A binding site that mixes hydrocarbon with charge poses a double problem: a partner must cover the nonpolar groups without leaving the charged ones stranded away from water. The bacterial DUF1611 domain-containing protein offered such a site, built from helices, a neighbouring strand and the C-terminal tail, and the binder was a nanobody. All structures and binding outcomes described here were computed, and none was measured.

Target sequence: MTPRLRVVDSITELRPGLDAGCLAVSGSHGGISSAQYAWAARPLLAVFNDAGVGKDRAGLAALPFLQGHGIAACTVGHHSARIGEARSTLDEGVISHCNERALALGAAPGQACAALIERLMGGAG

Starting nanobody: EVQLVESGGGLVQAGESLRLSCAASGSISDAFAVGWYRQPPGKQREGVAAIFRNGSIDYAESVKGRFAISKANAKNTVYLQMNSLRPEDTAVYYCKVLFEYAVYWGQGTQVTVSS

Residues are numbered sequentially along each chain, rather than by an antibody convention. Each mutant was made from the best design so far, the incumbent, and compared with it.

The first mutant carried Leu98Arg in CDR3, where the leucine lay against target Glu118 and Met121. The substitution was predicted to be strongly deleterious, and no reliable complex emerged. Although arginine can pair with glutamate, its long, charged side chain was probably a poor fit beside the methionine.

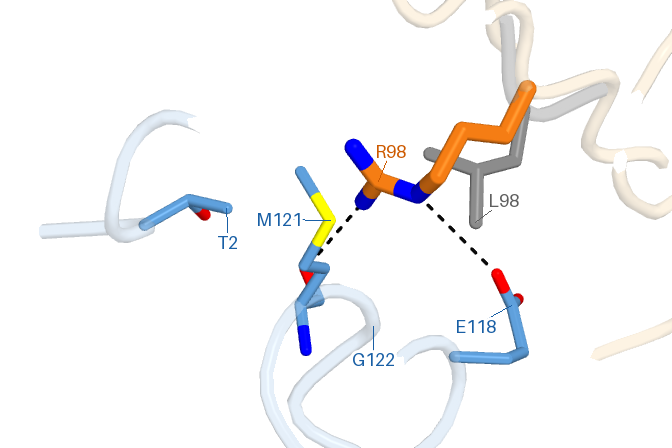
Leu98Arg near target Glu118 and Met121, with the old side chain in gray, the new one in orange and target residues in blue. Only one of the repeated predictions is pictured each time, with dashes for its possible hydrogen bonds; only those that persist from model to model count as bonds in the text.

Asn54Ser shortened a CDR2 residue that hydrogen-bonded to the backbone of target Asp91. Its predicted effect was neutral. Serine only grazed Asp91, while binder Tyr37 gained packing against target Glu118. The hydrogen bond was apparently dispensable, but with no net gain the starting design remained the incumbent.

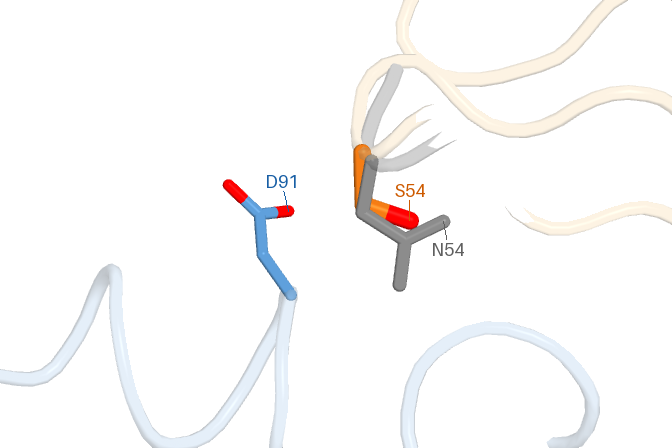
Asn54Ser beside target Asp91.

Phe32Leu and Glu100Asp were introduced together. In CDR1, Phe32 contacted target Leu90, Ala114, Ile117 and Glu118; in CDR3, Glu100 rested on target Leu5 and Val7. This pair was predicted to be severely deleterious, leaving the binding geometry uncertain. Both replacements were smaller and may have left gaps against nonpolar surface, although their effects could not be separated.

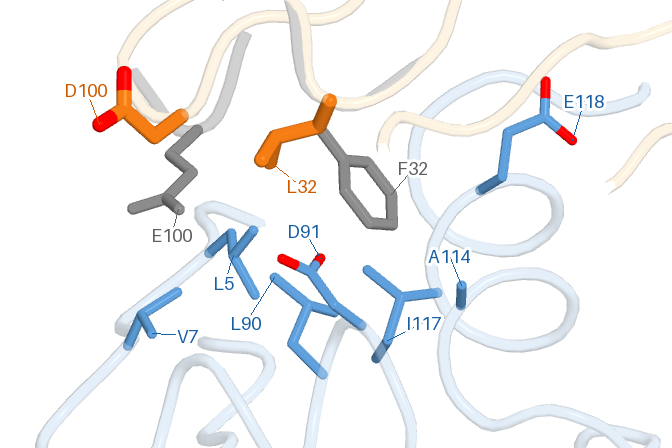
Phe32Leu and Glu100Asp, laid onto the earlier design's pose, with target Leu5, Val7, Leu90, Ala114, Ile117 and Glu118.

Glu100Asp was next combined with Asp58Pro, at a CDR2 position that just brushed target Ala115. The prediction was again strongly deleterious, with no dependable pose. Suspicion fell on the shared aspartate, which keeps the charge but shortens the reach. Proline, however, restricts the backbone and could have done damage independently.

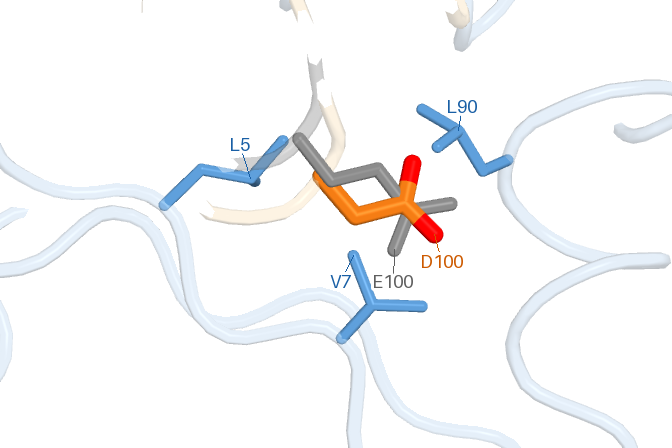
Glu100Asp with target Leu5, Val7 and Leu90.

Leu98Val placed a shorter, branched side chain where leucine touched target Glu118 and Met121. It was predicted to be beneficial. Valine kept the methionine contact and withdrew from Glu118, against which binder Ala33 and Tyr37 now packed. Binder Lys96 also gained a hydrogen bond to the backbone of target Met121. The smaller residue may have let its neighbours settle closer in this background, and the mutant became the incumbent.

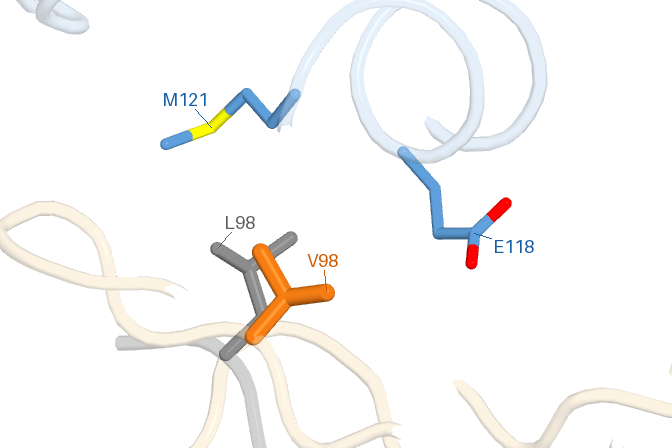
Leu98Val with target Glu118 and Met121.

The next mutant joined Ala33Ser in CDR1 to Asn54Ser. Ala33 lay against target Glu118, and Asn54 bonded to the backbone of target Asp91. Together the substitutions were predicted to be beneficial, and both were carried forward. Each serine made only glancing contact with the same target residue as before, so the contacts did not explain the gain. The earlier neutrality of Asn54Ser hinted at a role for Ser33, whose hydroxyl might suit an acidic neighbour, but Ala33Ser was never tested alone.

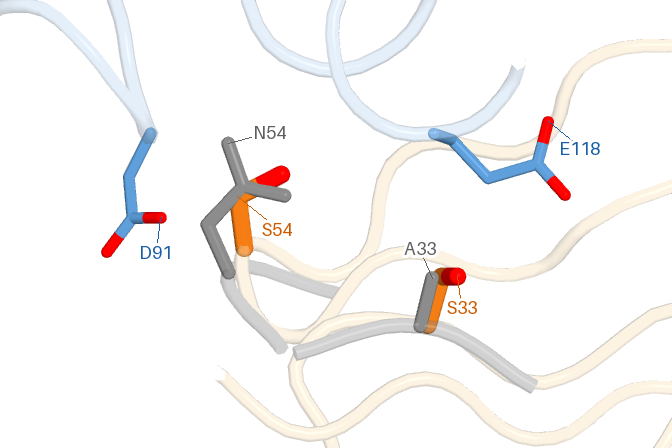
Ala33Ser and Asn54Ser with target Glu118 and Asp91.

Glu100Met removed the charge from a binder residue that now packed against target Leu5. A strongly deleterious effect was predicted, and the nanobody could not be placed with confidence. Methionine would seem a natural partner for leucine, so that contact alone did not account for the result. The carboxylate may have mattered for solvation, loop shape or attraction to nearby target Arg87.

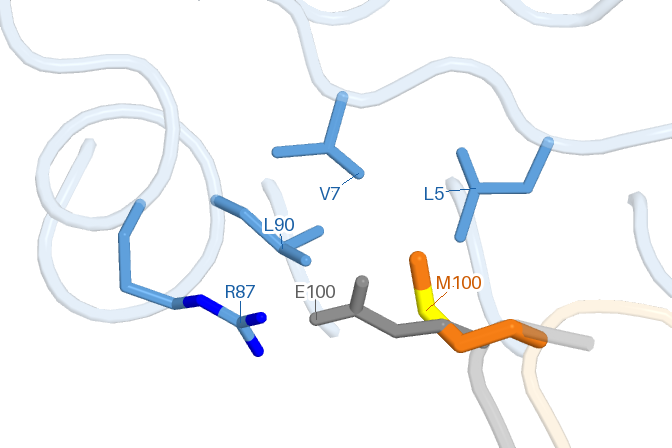
Glu100Met with target Leu5, Val7, Arg87 and Leu90.

Asp58Ser altered the binder's marginal contact with target Ala115. This substitution was predicted to be neutral and was not retained. Serine made no persistent contact, suggesting that the aspartate had contributed little at the rim of the interface.

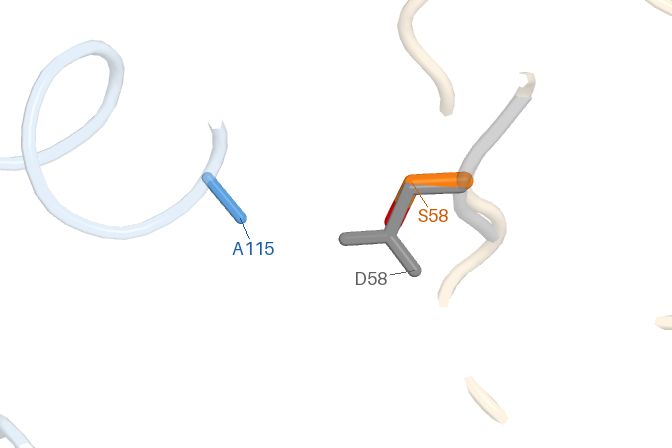
Asp58Ser near target Ala115.

Arg53Asn replaced a CDR2 arginine that formed a salt bridge with target Asp91 and packed against both that residue and the like-charged target Arg87. The change was predicted to be highly deleterious. Asparagine scarcely reached either residue. Binder Ser54 now packed on Asp91, Glu100 formed a salt bridge with Arg87, and Val103 met target Gly122, but these gains did not compensate. The arginine's reach and charge pairing apparently outweighed any repulsion from Arg87.

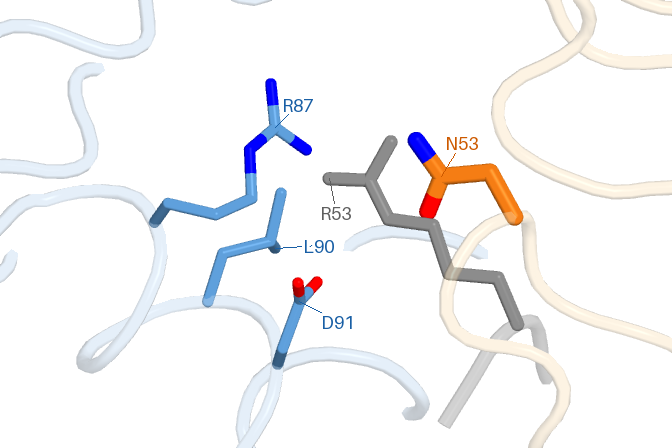
Arg53Asn with target Arg87, Leu90 and Asp91.

Arg53Lys was then paired with Glu100Val, changing the binder's partners for target Asp91 and Arg87 and for target Leu5, respectively. The combination was predicted to be strongly deleterious and gave no credible pose. Lysine preserves charge but lacks arginine's flat, multiply hydrogen-bonding head, while valine discards both the length and the charge of glutamate. Either could have been responsible.

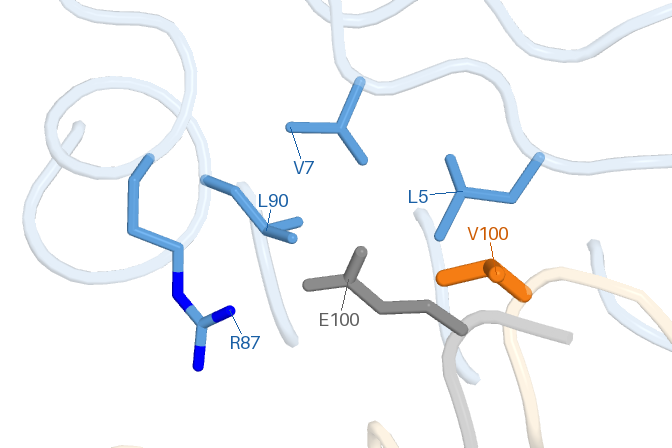
Glu100Val with target Leu5, Val7, Arg87 and Leu90.

Ser56Arg lengthened a CDR2 residue that had no lasting contact with the target. The prediction was beneficial, and this mutant took over as incumbent. Arginine packed against target Ala112, in a loop just before the helix bearing Glu118. No salt bridge appeared, so the gain plausibly came from a side chain long enough to cover additional surface.

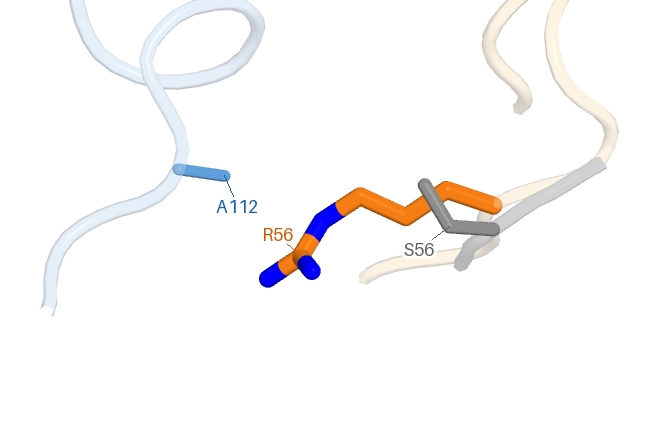
Ser56Arg beside target Ala112.

Arg53Asn and Asp58Ser were now combined, at the positions that bridged to target Asp91 and skimmed target Ala115. They were predicted to be strongly deleterious. Asn53 hardly met target Arg87 or Asp91, and Ser58 had no stable contact, although binder Ser54 packed on Asp91. Given the earlier single mutants, loss of Arg53 was the likely cause, and Arg56 did not make up for it.

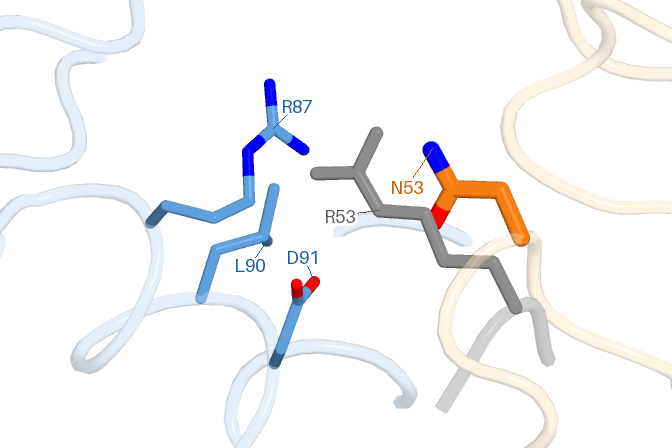
Arg53Asn with target Arg87, Leu90 and Asp91.

Ser54His and Val98Phe introduced rings where serine grazed target Asp91 and valine lay against target Met121. Prediction marked the pair as severely deleterious, with no well-defined complex. Phenylalanine may have crowded a space that accommodated valine or leucine, but a contribution from histidine could not be excluded.

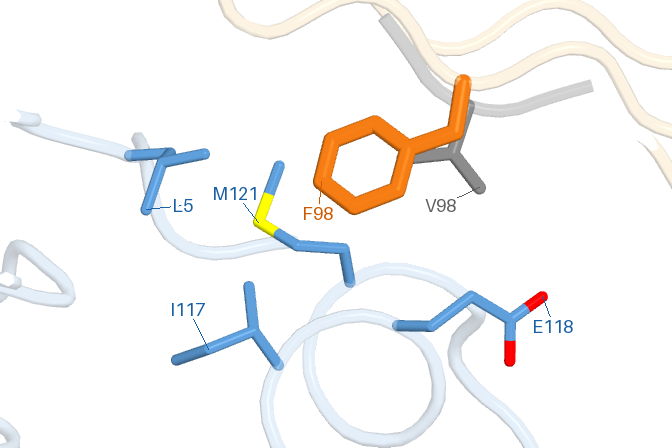
Val98Phe with target Leu5, Ile117, Glu118 and Met121.

Ser33Leu accompanied Phe52His. Ser33 lightly touched target Glu118, while Phe52 in CDR2 covered target Ala114, Ala115 and Glu118. This mutant, too, was predicted to be strongly deleterious and lacked a trustworthy pose. Leucine could have crowded the glutamate, and the smaller, more polar histidine could have covered the alanines poorly; neither effect was isolated.

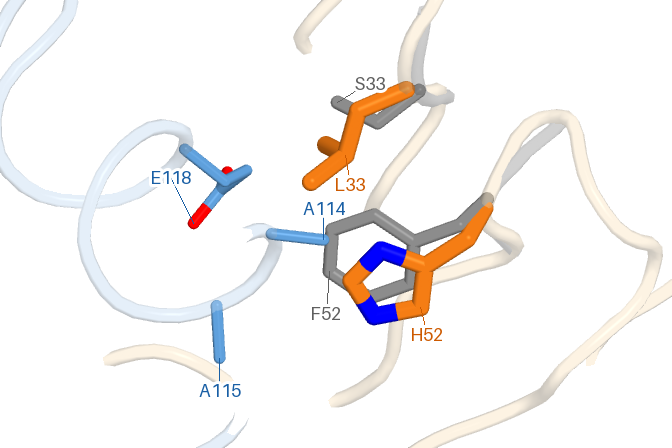
Ser33Leu and Phe52His, laid onto the earlier design's pose, with target Ala114, Ala115 and Glu118.

Val98Leu restored the original residue where valine contacted target Met121. The reversion was predicted to be neutral, so valine stayed. Leucine again reached both Glu118 and Met121. Binder Tyr37 gained contact with target Gly123, Val103 exchanged target Met121 for Thr2, and Phe32 lost target Ile117. These gains and losses may have cancelled, and valine's earlier advantage seemed to depend on the surrounding sequence.

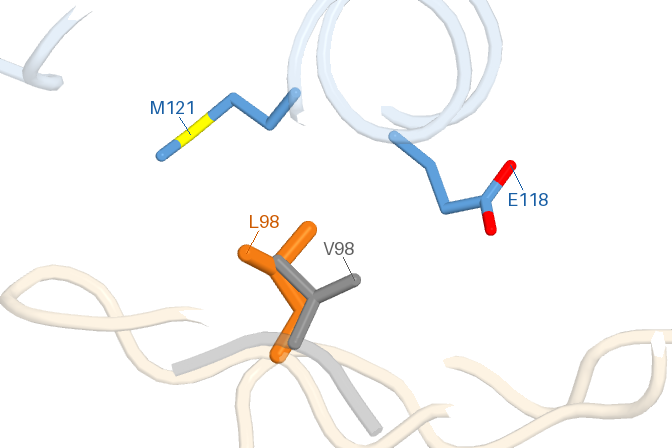
Val98Leu with target Glu118 and Met121.

Phe32Lys exchanged the ring lying against target Leu90, Ala114, Ile117 and Glu118 for a flexible cation. It was predicted to be strongly deleterious, and no convincing pose was found. Any attraction to Glu118 was probably outweighed by the loss of broad packing and the cost of placing a charge among nonpolar side chains.

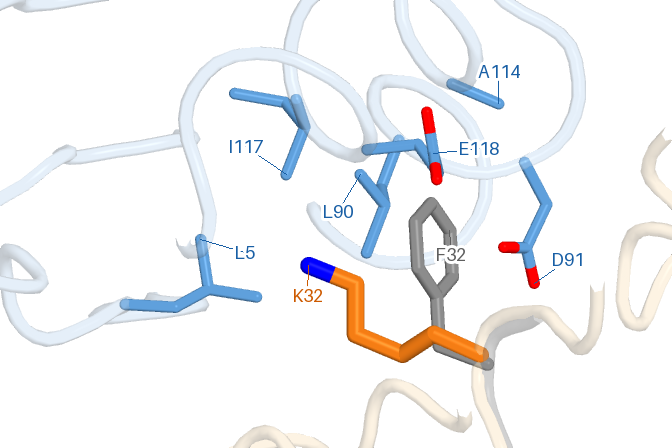
Phe32Lys, laid onto the earlier design's pose, with target Leu90, Ala114, Ile117 and Glu118.

The best design overall carried Ala33Ser, Asn54Ser, Ser56Arg and Leu98Val. It was predicted to be far better than the starting nanobody, with a confidently modelled interface.

Final nanobody: EVQLVESGGGLVQAGESLRLSCAASGSISDAFSVGWYRQPPGKQREGVAAIFRSGRIDYAESVKGRFAISKANAKNTVYLQMNSLRPEDTAVYYCKVVFEYAVYWGQGTQVTVSS

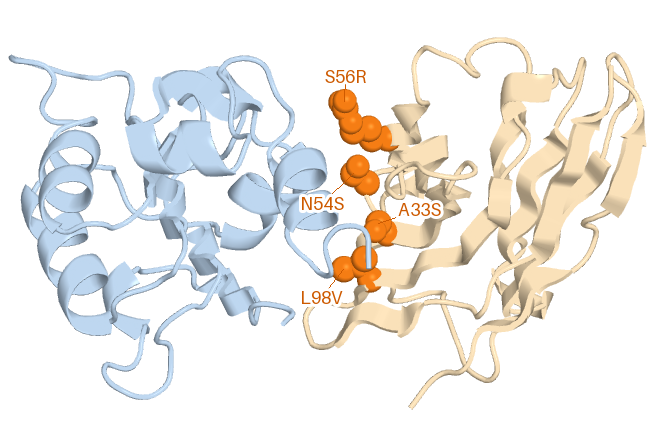
The final complex, with the target in pale blue, the binder in pale orange and side chains that differ from the start as orange spheres.

The predictions favored nonpolar cover for the target's helices, bordered by matched charges. Binder Phe32 lay over target Leu90, Ala114 and Ile117, and Phe52 over Ala114 and Ala115, although the need for a phenyl ring at 52 was not tested alone. Target Glu118 received a hydrogen bond from binder Tyr37 and a salt bridge from Lys96, which also bonded to the target backbone at Glu118, Met121 and Gly123. Binder Val103 touched target Met121, and framework Arg45 and Trp105 met target Ala124; like Tyr37 and Lys96, these were never varied.

Among the varied positions, the predictions favored arginine at 53 for target Asp91, arginine at 56 for target Ala112, valine or leucine at 98 for target Met121, and glutamate at 100 beside target Leu5. Small serines were favored as a pair at 33 and 54, and position 58 accepted aspartate or serine. The predictions argued against a positive charge at 32 or 98, a short neutral residue at 53 and the replacements tried for Glu100. Added bulk at 33, 54 or 98 and proline at 58 also looked unfavorable, though that evidence came only from double mutants.